Mutational analysis of an antibody Fv designed against peptidyl-tRNA hydrolase

The target was a protostome peptidyl-tRNA hydrolase (residues unprefixed): MSLVQYVVVRGDLNWPVGALIAQGCHSCVSAIVSNLSDEKTREYINALDSMHKVVLKAENAEQLSELSKVLTENEIPFYCWTEQPENIKTCLATVPREKSVLSKYFKQFKLFQ

The starting Fv (heavy chain H:, light chain L:, each numbered sequentially) was: VH: QVQLVQSGAEVKKPGSSVKVSCKASGGDFSRSTISWVRQAPGQGLEWMGWISVRYGGANYAQKFQGRVIITADESSNTAYMELNSLKSEDTAVYYCAKIQTTRRRTVHVRDYDISFIWGQGTMVTVSS VL: DIVLTQTPLSLPVSLGDQASISCRSSQSLEDFDGDTYLHWYLQKPGQSPKLLIYKVSNRESGVPDRFSGSGSGTDFTLKISRVEAEDLGVYFCSQSLDGPPLTFGAGTKLELK

Co-folded model of the target and the binder:
């Protein structure tokens, strides 16, 4: 019930809204499918009507790279999508966790509006 | 197999604009990522910006923000770079370059080998 | 902003010499996937740059095996085991860590003594 994915989308690409939404979809699906052995991930997908996401904006590529390092150091699984053929990182999604576990790593990001 | 052919040399007056074209042949232009890079005489390479052809979003180096416009026309397989308010220090050879990705198969992750295909360059001379 | 610093800026050689060119990055070019996005180009007079080495050590098709690249993190080296006349020109390192935004070193001119 309190499980969320944190999703950070590049806001500096000047891409159409639909393309940005697709990046979020790619990263979220990949984070789930790559972590099906994770108990919280199974709990999340078994309660689809209660699924929540927090969608935040990255101002540049460096913010995604720094976030990736921080999450890796703290053993929080995630998936950072690289869009082809552009070959750029576009979106990072965490595995599902309680908001209280994740929120401290995302204080520097604003909501994607 | 992929080739980029640029428009011819131009001589411009200060304060004017130049628009350089870059026509792609071979490959799938819609899925192309085109960068623009310039080189002043005797100087190094200076990245100006890039565009995703299919998404139409252009991104510019901070130095050129507000002066450069990068576009692509899928119907003609041509990318364009327009530089406004020309100064003598804008005298340079202007290159377009395409990222060429070749899928490298690995056991667990599909990885891409990246190379770059360059146009022949377009000399732009800005003189009073 | 990633800054690439090449040394030396000029490298006088005799034909048959071994040549070594250094490139240092202001930050690591290693991605969390383990790949390192540092490349080497040769530009001969009057020509566009041509790719020699991609991702540190991978030779582009048609590049002789006398060219080799090495390094990791922030420090990289291009070596030419036996310089030939066709190798003369300006060598650039370049990075593509976050896709199309590229930066280049200032170049190293390989020239005859």
């Amino acid at each position: 019930m309190s499980l969320v994915q944190y999703v950070v989308v590049r806001g500096d690409l000047n891409w159409p809204v639909g393309a940005l939404i697709a990046q979020g979809c790619h990263s979220c699906v990949s984070a789930i499918v790559s972590n099906l052995s994770d108990e919280k991930t199974r709990e999340y997908i078994n309660a689809l009507d209660s699924m929540h996401k927090v969608v935040l904006k990255a101002e540049n590529a460096e913010q995604l790279s720094e976030l990736s390092k921080v999450l890796t150091e703290n053993e929080i699984p995630f998936y950072c999508w690289t869009e082809q053929p552009e070959n750029i990182k576009t979106c990072l999604a965490t595995v599902p966790r309680e908001k209280s576990v994740l929120s401290k790593y995302f204080k520097q990001f604003k909501l994607f509006q | 197999q992929v080739q980029l052919v640029q428009s011819g040399a131009e001589v411009k007056k200060p304060g004017s604009s130049v628009k350089v074209s870059c026509k792609a042949s071979g490959g799938d232009f819609s899925r192309s990522t085109i960068s623009w890079v310039r080189q002043a005489p005797g100087q190094g390479l200076e990245w100006m910006g890039w565009i995703s052809v299919r998404y139409g979003g252009a991104n510019y180096a901070q130095k050129f923000q507000g002066r450069v416009i990068i576009t692509a026309d899928e119907s003609s397989n041509t990318a364009y770079m327009e530089l406004n308010s020309l100064k003598s220090e804008d005298t340079a050879v202007y290159y377009c370059a395409k990222i060429q990705t070749t899928r490298r198969r690995t056991v667990h992750v599909r990885d891409y080998d990246i190379s770059f295909i360059w146009g022949q360059g377009t000399m732009v001379t800005v003189s009073s | 902003d990633i800054v690439l610093t090449q040394t030396p800026l000029s490298l006088p050689v005799s034909l048959g010499d071994q040549a070594s060119i250094s490139c240092r990055s202001s930050q690591s070019l290693e991605d969390f996937d383990g790949d390192t996005y540092l490349h080497w180009y040769l530009q001969k007079p009057g020509q566009s740059p041509k790719l020699l080495i991609y991702k540190v050590s991978n030779r582009e098709s048609g590049v002789p095996d006398r060219f080799s690249g090495s390094g990791s993190g922030t420090d990289f080296t291009l070596k030419i085991s036996r310089v030939e006349a066709e190798d003369l020109g300006v060598y650039f390192c370049s990075q593509s860590l976050d896709g199309p935004p590229l930066t280049f070193g200032a170049g190293t001119k390989l020239e005859l003594k």

Binding was never measured; all structures and outcomes are computational predictions.

1. H:R54->S was combined with L:P100->V. The CDR-H2 arginine had formed salt bridges with E83 and E86 and a hydrogen bond to the Q84 backbone, while the CDR-L3 proline grazed E86 and I88. The binder was predicted to underperform the starting design by far, and could not be placed reliably. Serine lacks the charge and reach to span these glutamates, although the proline's loss may also have mattered.

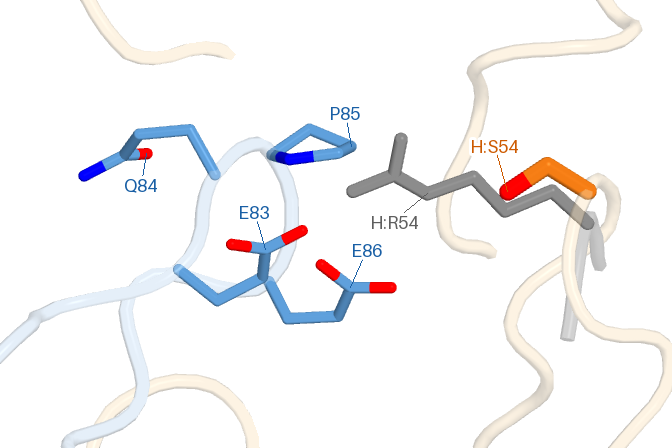
H:R54->S is shown beside E83, Q84, P85 and E86, with the old side chain gray, the new one orange and target residues blue. Here and below, any dashes link polar atoms that lie close in one sampled model; some don't hold up in repeat predictions, and the text doesn't count them.

2. H:S52->G, L:F32->V and L:D98->K replaced a serine hydrogen-bonded to E86, a phenylalanine against S68 and C80, and an aspartate against A61. Predicted affinity fell steeply, and no dependable binding orientation emerged. Glycine lacks the hydroxyl, valine offers less surface, and lysine may have been repelled by nearby K89.

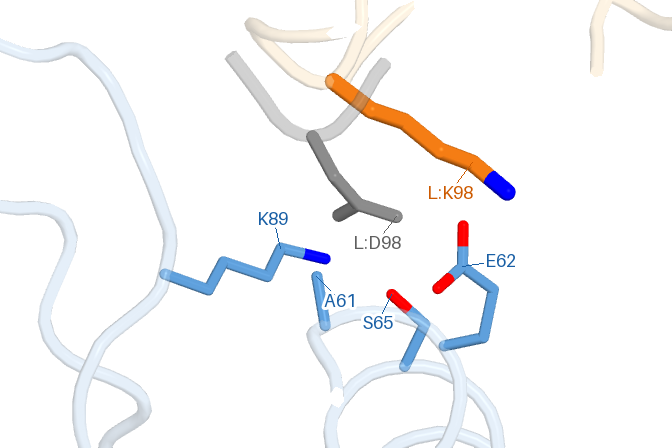
L:D98->K is shown with A61, E62, S65 and K89.

3. H:I114->V shortened a CDR-H3 residue that only brushed N87. The variant behaved computationally as an improved binder and became the best design so far. Valine made no lasting contact, but H:T33 reached E86, and H:T101 and the L:G99 backbone hydrogen-bonded to N87. L:D31 lost its K89 salt bridge and L:F32 left C80. The benefit was probably indirect, through resettling of the loops.

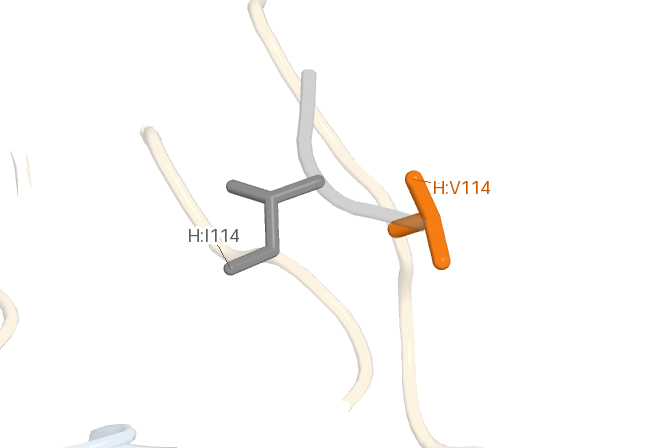
H:I114->V is shown with the old binder superimposed on the new pose and no target residue within range.

4. H:T33->V and L:F32->I altered a CDR-H1 threonine resting on E86 and a CDR-L1 phenylalanine now lacking persistent contact. Modelled engagement intensified, and both mutations were kept. Valine covered P85 and E86, isoleucine lay against S68, C80 and K89, and L:D31 and L:D33 formed salt bridges with K89. Branched aliphatic side chains seemingly fitted these surfaces well enough to offset lost hydrogen bonds from H:N59 and H:T101.

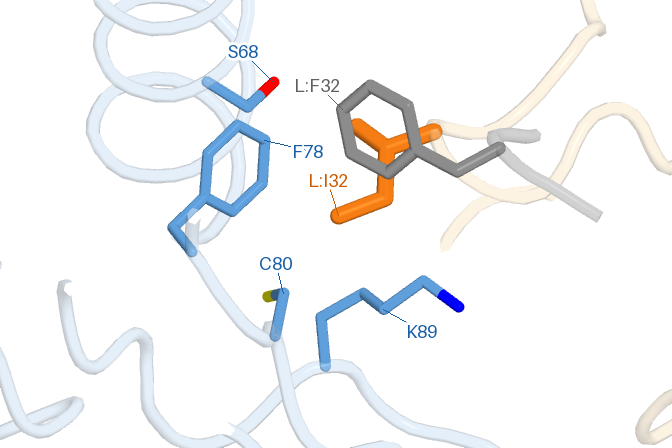
L:F32->I is shown with S68, F78, C80 and K89.

5. H:G57->L, H:N59->Y and L:D98->V changed a glycine skimming L13 to W15, an asparagine hydrogen-bonded to the L13 backbone, and an aspartate that touched A61 and now paired with R10. This binder was predicted to grip worse and was discarded. Leucine reached W15, but the other new residues were disengaged, and hydrogen bonds from H:Y55 to E83 and H:A58 to N14 disappeared. The added hydrophobic contact apparently could not replace the polar ones.

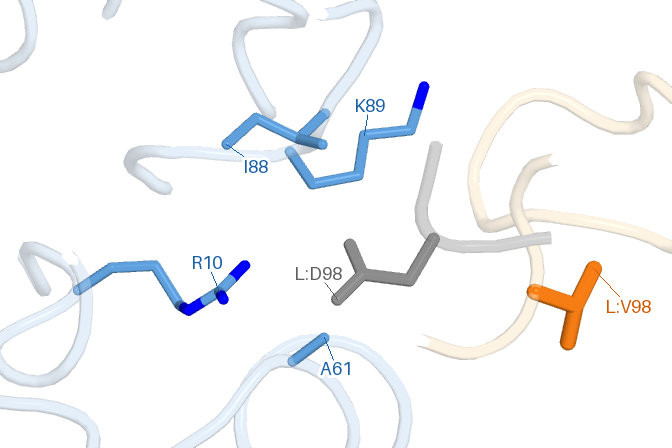
L:D98->V is shown with R10, A61, I88 and K89.

6. H:Y55->S was paired with L:D33->Y. The original tyrosine covered W15, P16, A19 and E86 and hydrogen-bonded to E83; the aspartate paired with K89. The modelled variant looked like a far worse binder and was dropped. Serine retained only W15. The new tyrosine lay against K89 and hydrogen-bonded to the C80 backbone, which probably compensated poorly for the lost aromatic cover and charge pairing.

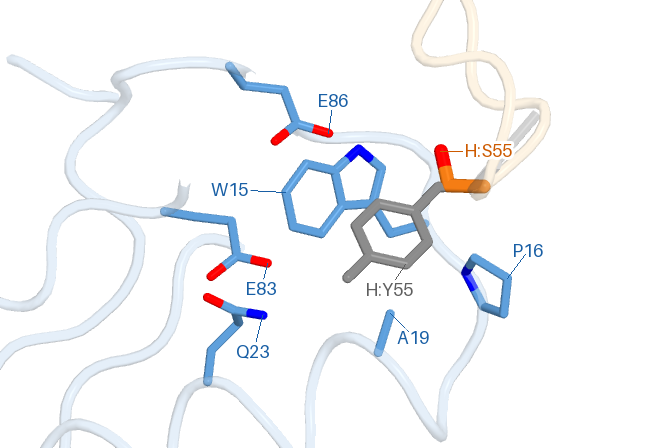
H:Y55->S is shown with W15, P16, A19, Q23, E83 and E86.

7. H:R104->I replaced a CDR-H3 arginine with no regular target partner. The binder was predicted roughly to match the best design so far, which was retained. Isoleucine also stayed clear of the target, and although H:N59 settled against L13, position 104 seemed to matter little.

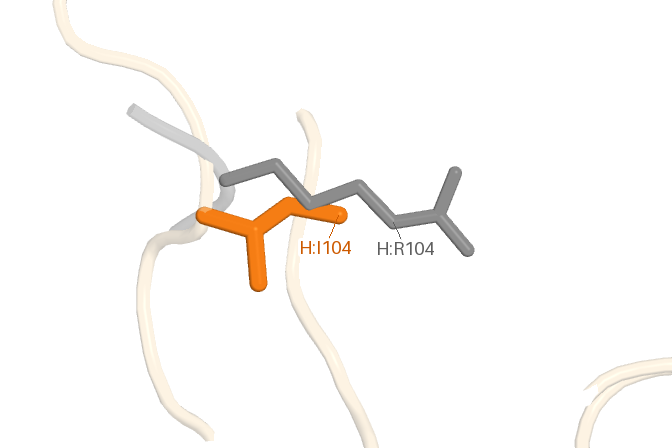
H:R104->I is shown with no target residue within range.

8. H:N59->D, H:Y112->L and L:P100->D removed the amide bonded to the L13 backbone, a CDR-H3 ring against Q84, and the proline near E86 and I88. Computed affinity fell, and the mutations were rejected. The binder shifted, none of the new residues held a contact, H:A58 lost N14, and L:D98 replaced L:D31 in pairing with K89. Aspartate cannot donate asparagine's hydrogen bond, and extra negative charge may have been unfavorable near D12 and E86.

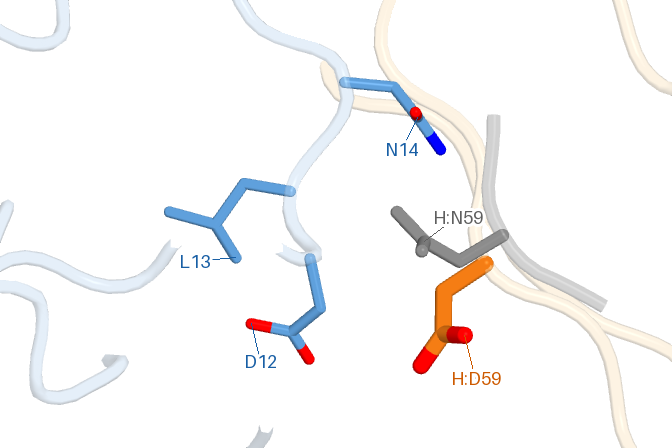
H:N59->D is shown with D12, L13 and N14.

9. L:P100->L alone replaced the proline that lightly contacted E86 and I88. The variant behaved as a compromised binder in the prediction and was not kept. Leucine found no stable partner, and L:D98 lost its R10 salt bridge. Proline's rigidity probably held CDR-L3 in shape, consistent with the other substitutions here.

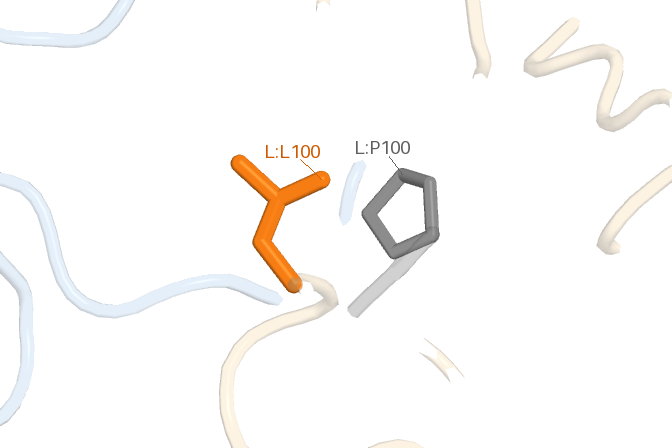
L:P100->L is shown with the old binder superimposed on the new pose and no target residue within range.

10. L:G99->D added a side chain where CDR-L3 skirted E86, N87 and I88. Predicted engagement faded sharply, and glycine was retained. Aspartate paired with R10 and touched I88, but L:I32 lost C80 and K89, and L:D31 no longer lay against K89. Accommodating the side chain probably displaced the light chain, costing more than the salt bridge returned.

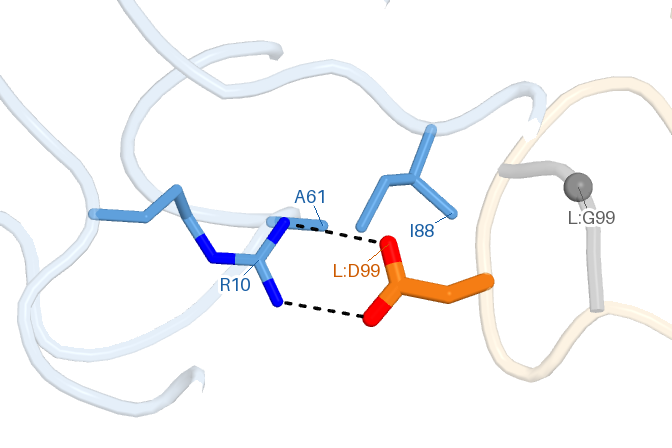
L:G99->D is shown with R10, A61 and I88, the old binder superimposed on the new pose.

11. H:S30->R in CDR-H1 accompanied H:I99->L and H:Q100->I in CDR-H3; of the old residues, only the isoleucine approached the target, at P85. This binder was predicted to grip better and became the best design so far. Leucine lightly touched P85, E86 and N87, the other new residues remained uninvolved, and H:R110 came against Y79. CDR-H3 may have been repositioned, but these contacts explained little.

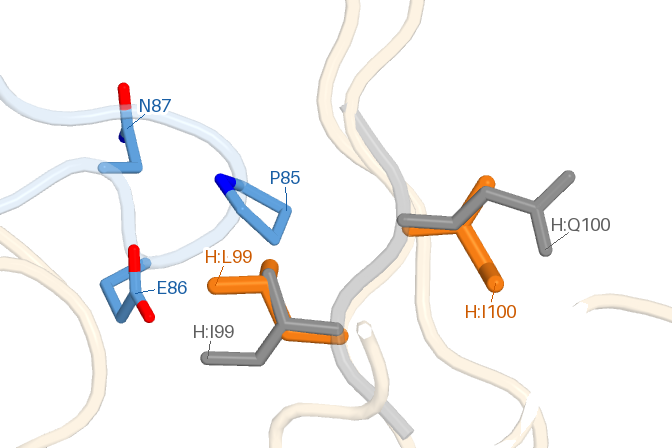
H:I99->L and H:Q100->I are shown with P85, E86 and N87.

12. H:R54->E and H:Y112->W changed the arginine bridging E83 and E86 and the tyrosine against Q84. The variant looked worse in the model and was set aside. Tryptophan preserved the Q84 contact and L:I32 gained L64, but glutamate lost all of arginine's interactions. Repulsion from the target's glutamates was the likely cause.

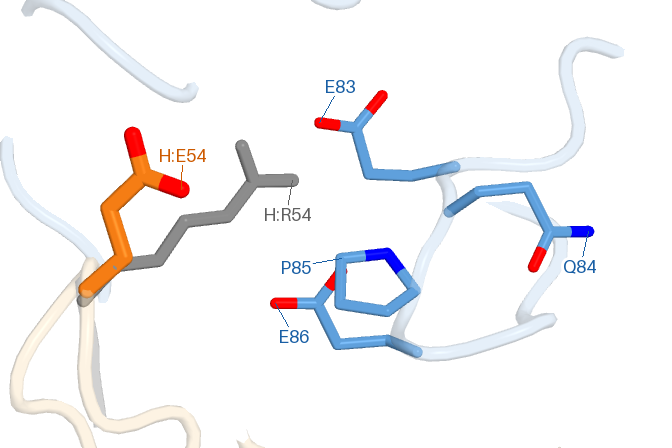
H:R54->E is shown with E83, Q84, P85 and E86.

13. H:G56->R, H:G57->A and H:V107->G altered two CDR-H2 glycines and a CDR-H3 valine; only H:G57 had touched the target, faintly, along L13 to W15. The binder was predicted to outbind the best design so far and replaced it. Alanine rested against N14 and H:N59 gained a hydrogen bond there, although H:Y55 released E83 and E86. The other new residues stayed off the target. A methyl group may have suited this site better than the earlier leucine, though neither was tested alone.

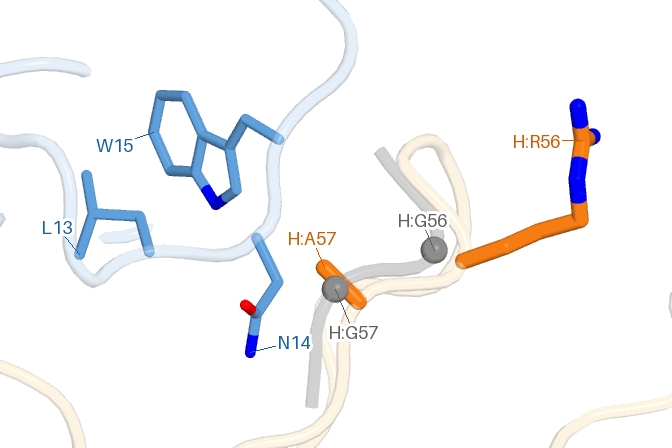
H:G57->A and H:G56->R are shown with L13, N14 and W15.

14. H:R54->K, L:D33->E and L:D98->W replaced the salt-bridge partners of E83 and E86, K89, and R10, respectively. Predicted affinity fell, and none was kept. Lysine held E83 and Q84 and touched P85, but missed E86, which arginine's broader guanidinium had reached. Glutamate retained K89, while tryptophan lay across A61, E62 and S65 without engaging R10. H:Y55 regained E83 and E86, but L:I32 lost C80 and K89. The missing salt bridges and loosened CDR-L1 probably outweighed the gains.

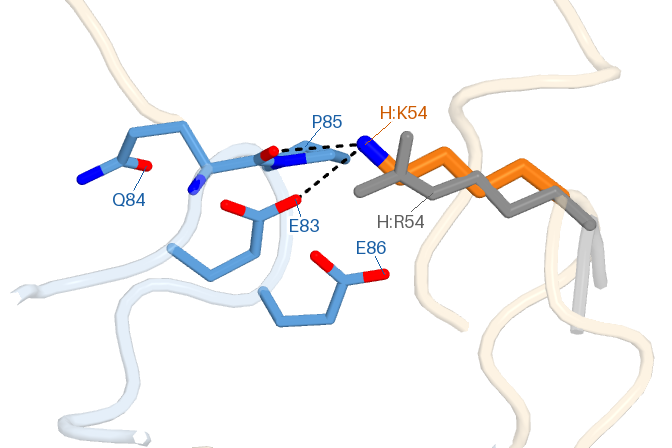
H:R54->K is shown with E83, Q84, P85 and E86.

15. H:Y55->I, H:N59->Y and L:D33->Q changed the ring covering W15, P16 and A19, the amide bonded to L13 and N14, and an aspartate paired with K89. The variant behaved as a severely compromised binder in the prediction and was rejected. Isoleucine missed A19, tyrosine merely grazed D12, and glutamine offered K89 only a hydrogen bond. H:A57 and H:A58 also lost N14, suggesting that CDR-H2 had loosened from this target loop.

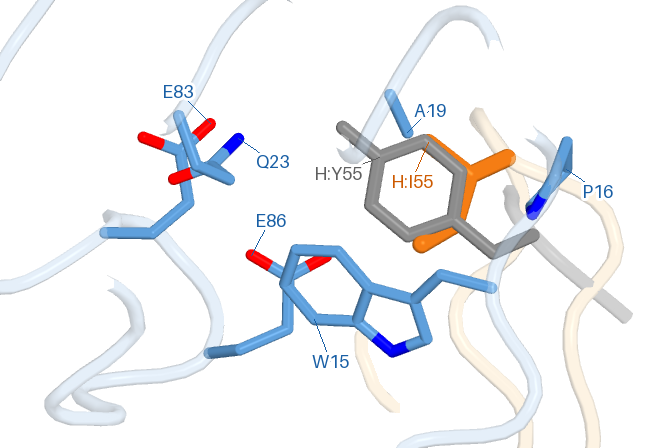
H:Y55->I is shown with W15, P16, A19, Q23, E83 and E86.

Variant 13 was the best overall, with a confidently modelled interface and far better predicted binding than the start. It accumulated the mutations of variants 3, 4, 11 and 13.

Its sequence was: VH: QVQLVQSGAEVKKPGSSVKVSCKASGGDFRRSVISWVRQAPGQGLEWMGWISVRYRAANYAQKFQGRVIITADESSNTAYMELNSLKSEDTAVYYCAKLITTRRRTGHVRDYDVSFIWGQGTMVTVSS VL: DIVLTQTPLSLPVSLGDQASISCRSSQSLEDIDGDTYLHWYLQKPGQSPKLLIYKVSNRESGVPDRFSGSGSGTDFTLKISRVEAEDLGVYFCSQSLDGPPLTFGAGTKLELK

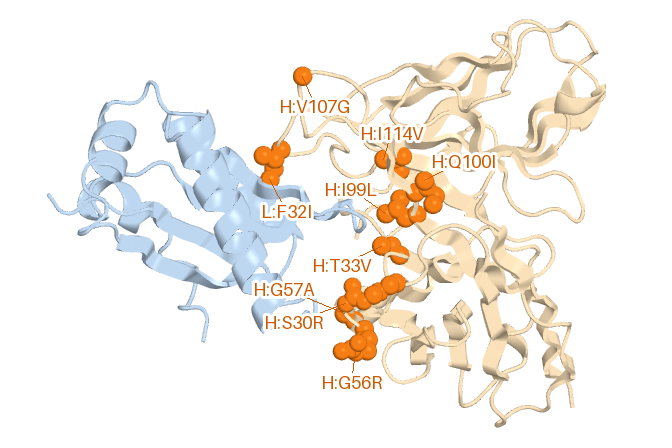
The final complex is shown with the target pale blue, the binder pale orange and side chains differing from the start as orange spheres.

Although most mutations were tested in groups, the predictions favored distinct chemistry at each target patch. Around E83 to E86, they favored arginine at H:54, a hydroxyl at H:52, valine at H:33 and an aromatic ring at H:112, with H:W50 covering E86 and I88. From L13 to A19, they favored tyrosine at H:55, alanine at H:57 and asparagine at H:59. The basic K89 and R10 were best matched by aspartates at L:31, L:33 and L:98, alongside isoleucine at L:32 against S68, F78 and C80. The predictions disfavored replacing L:G99 or L:P100, placing acid at H:54, removing the H:55 ring, and gaining a new contact at the expense of established salt bridges and hydrogen bonds.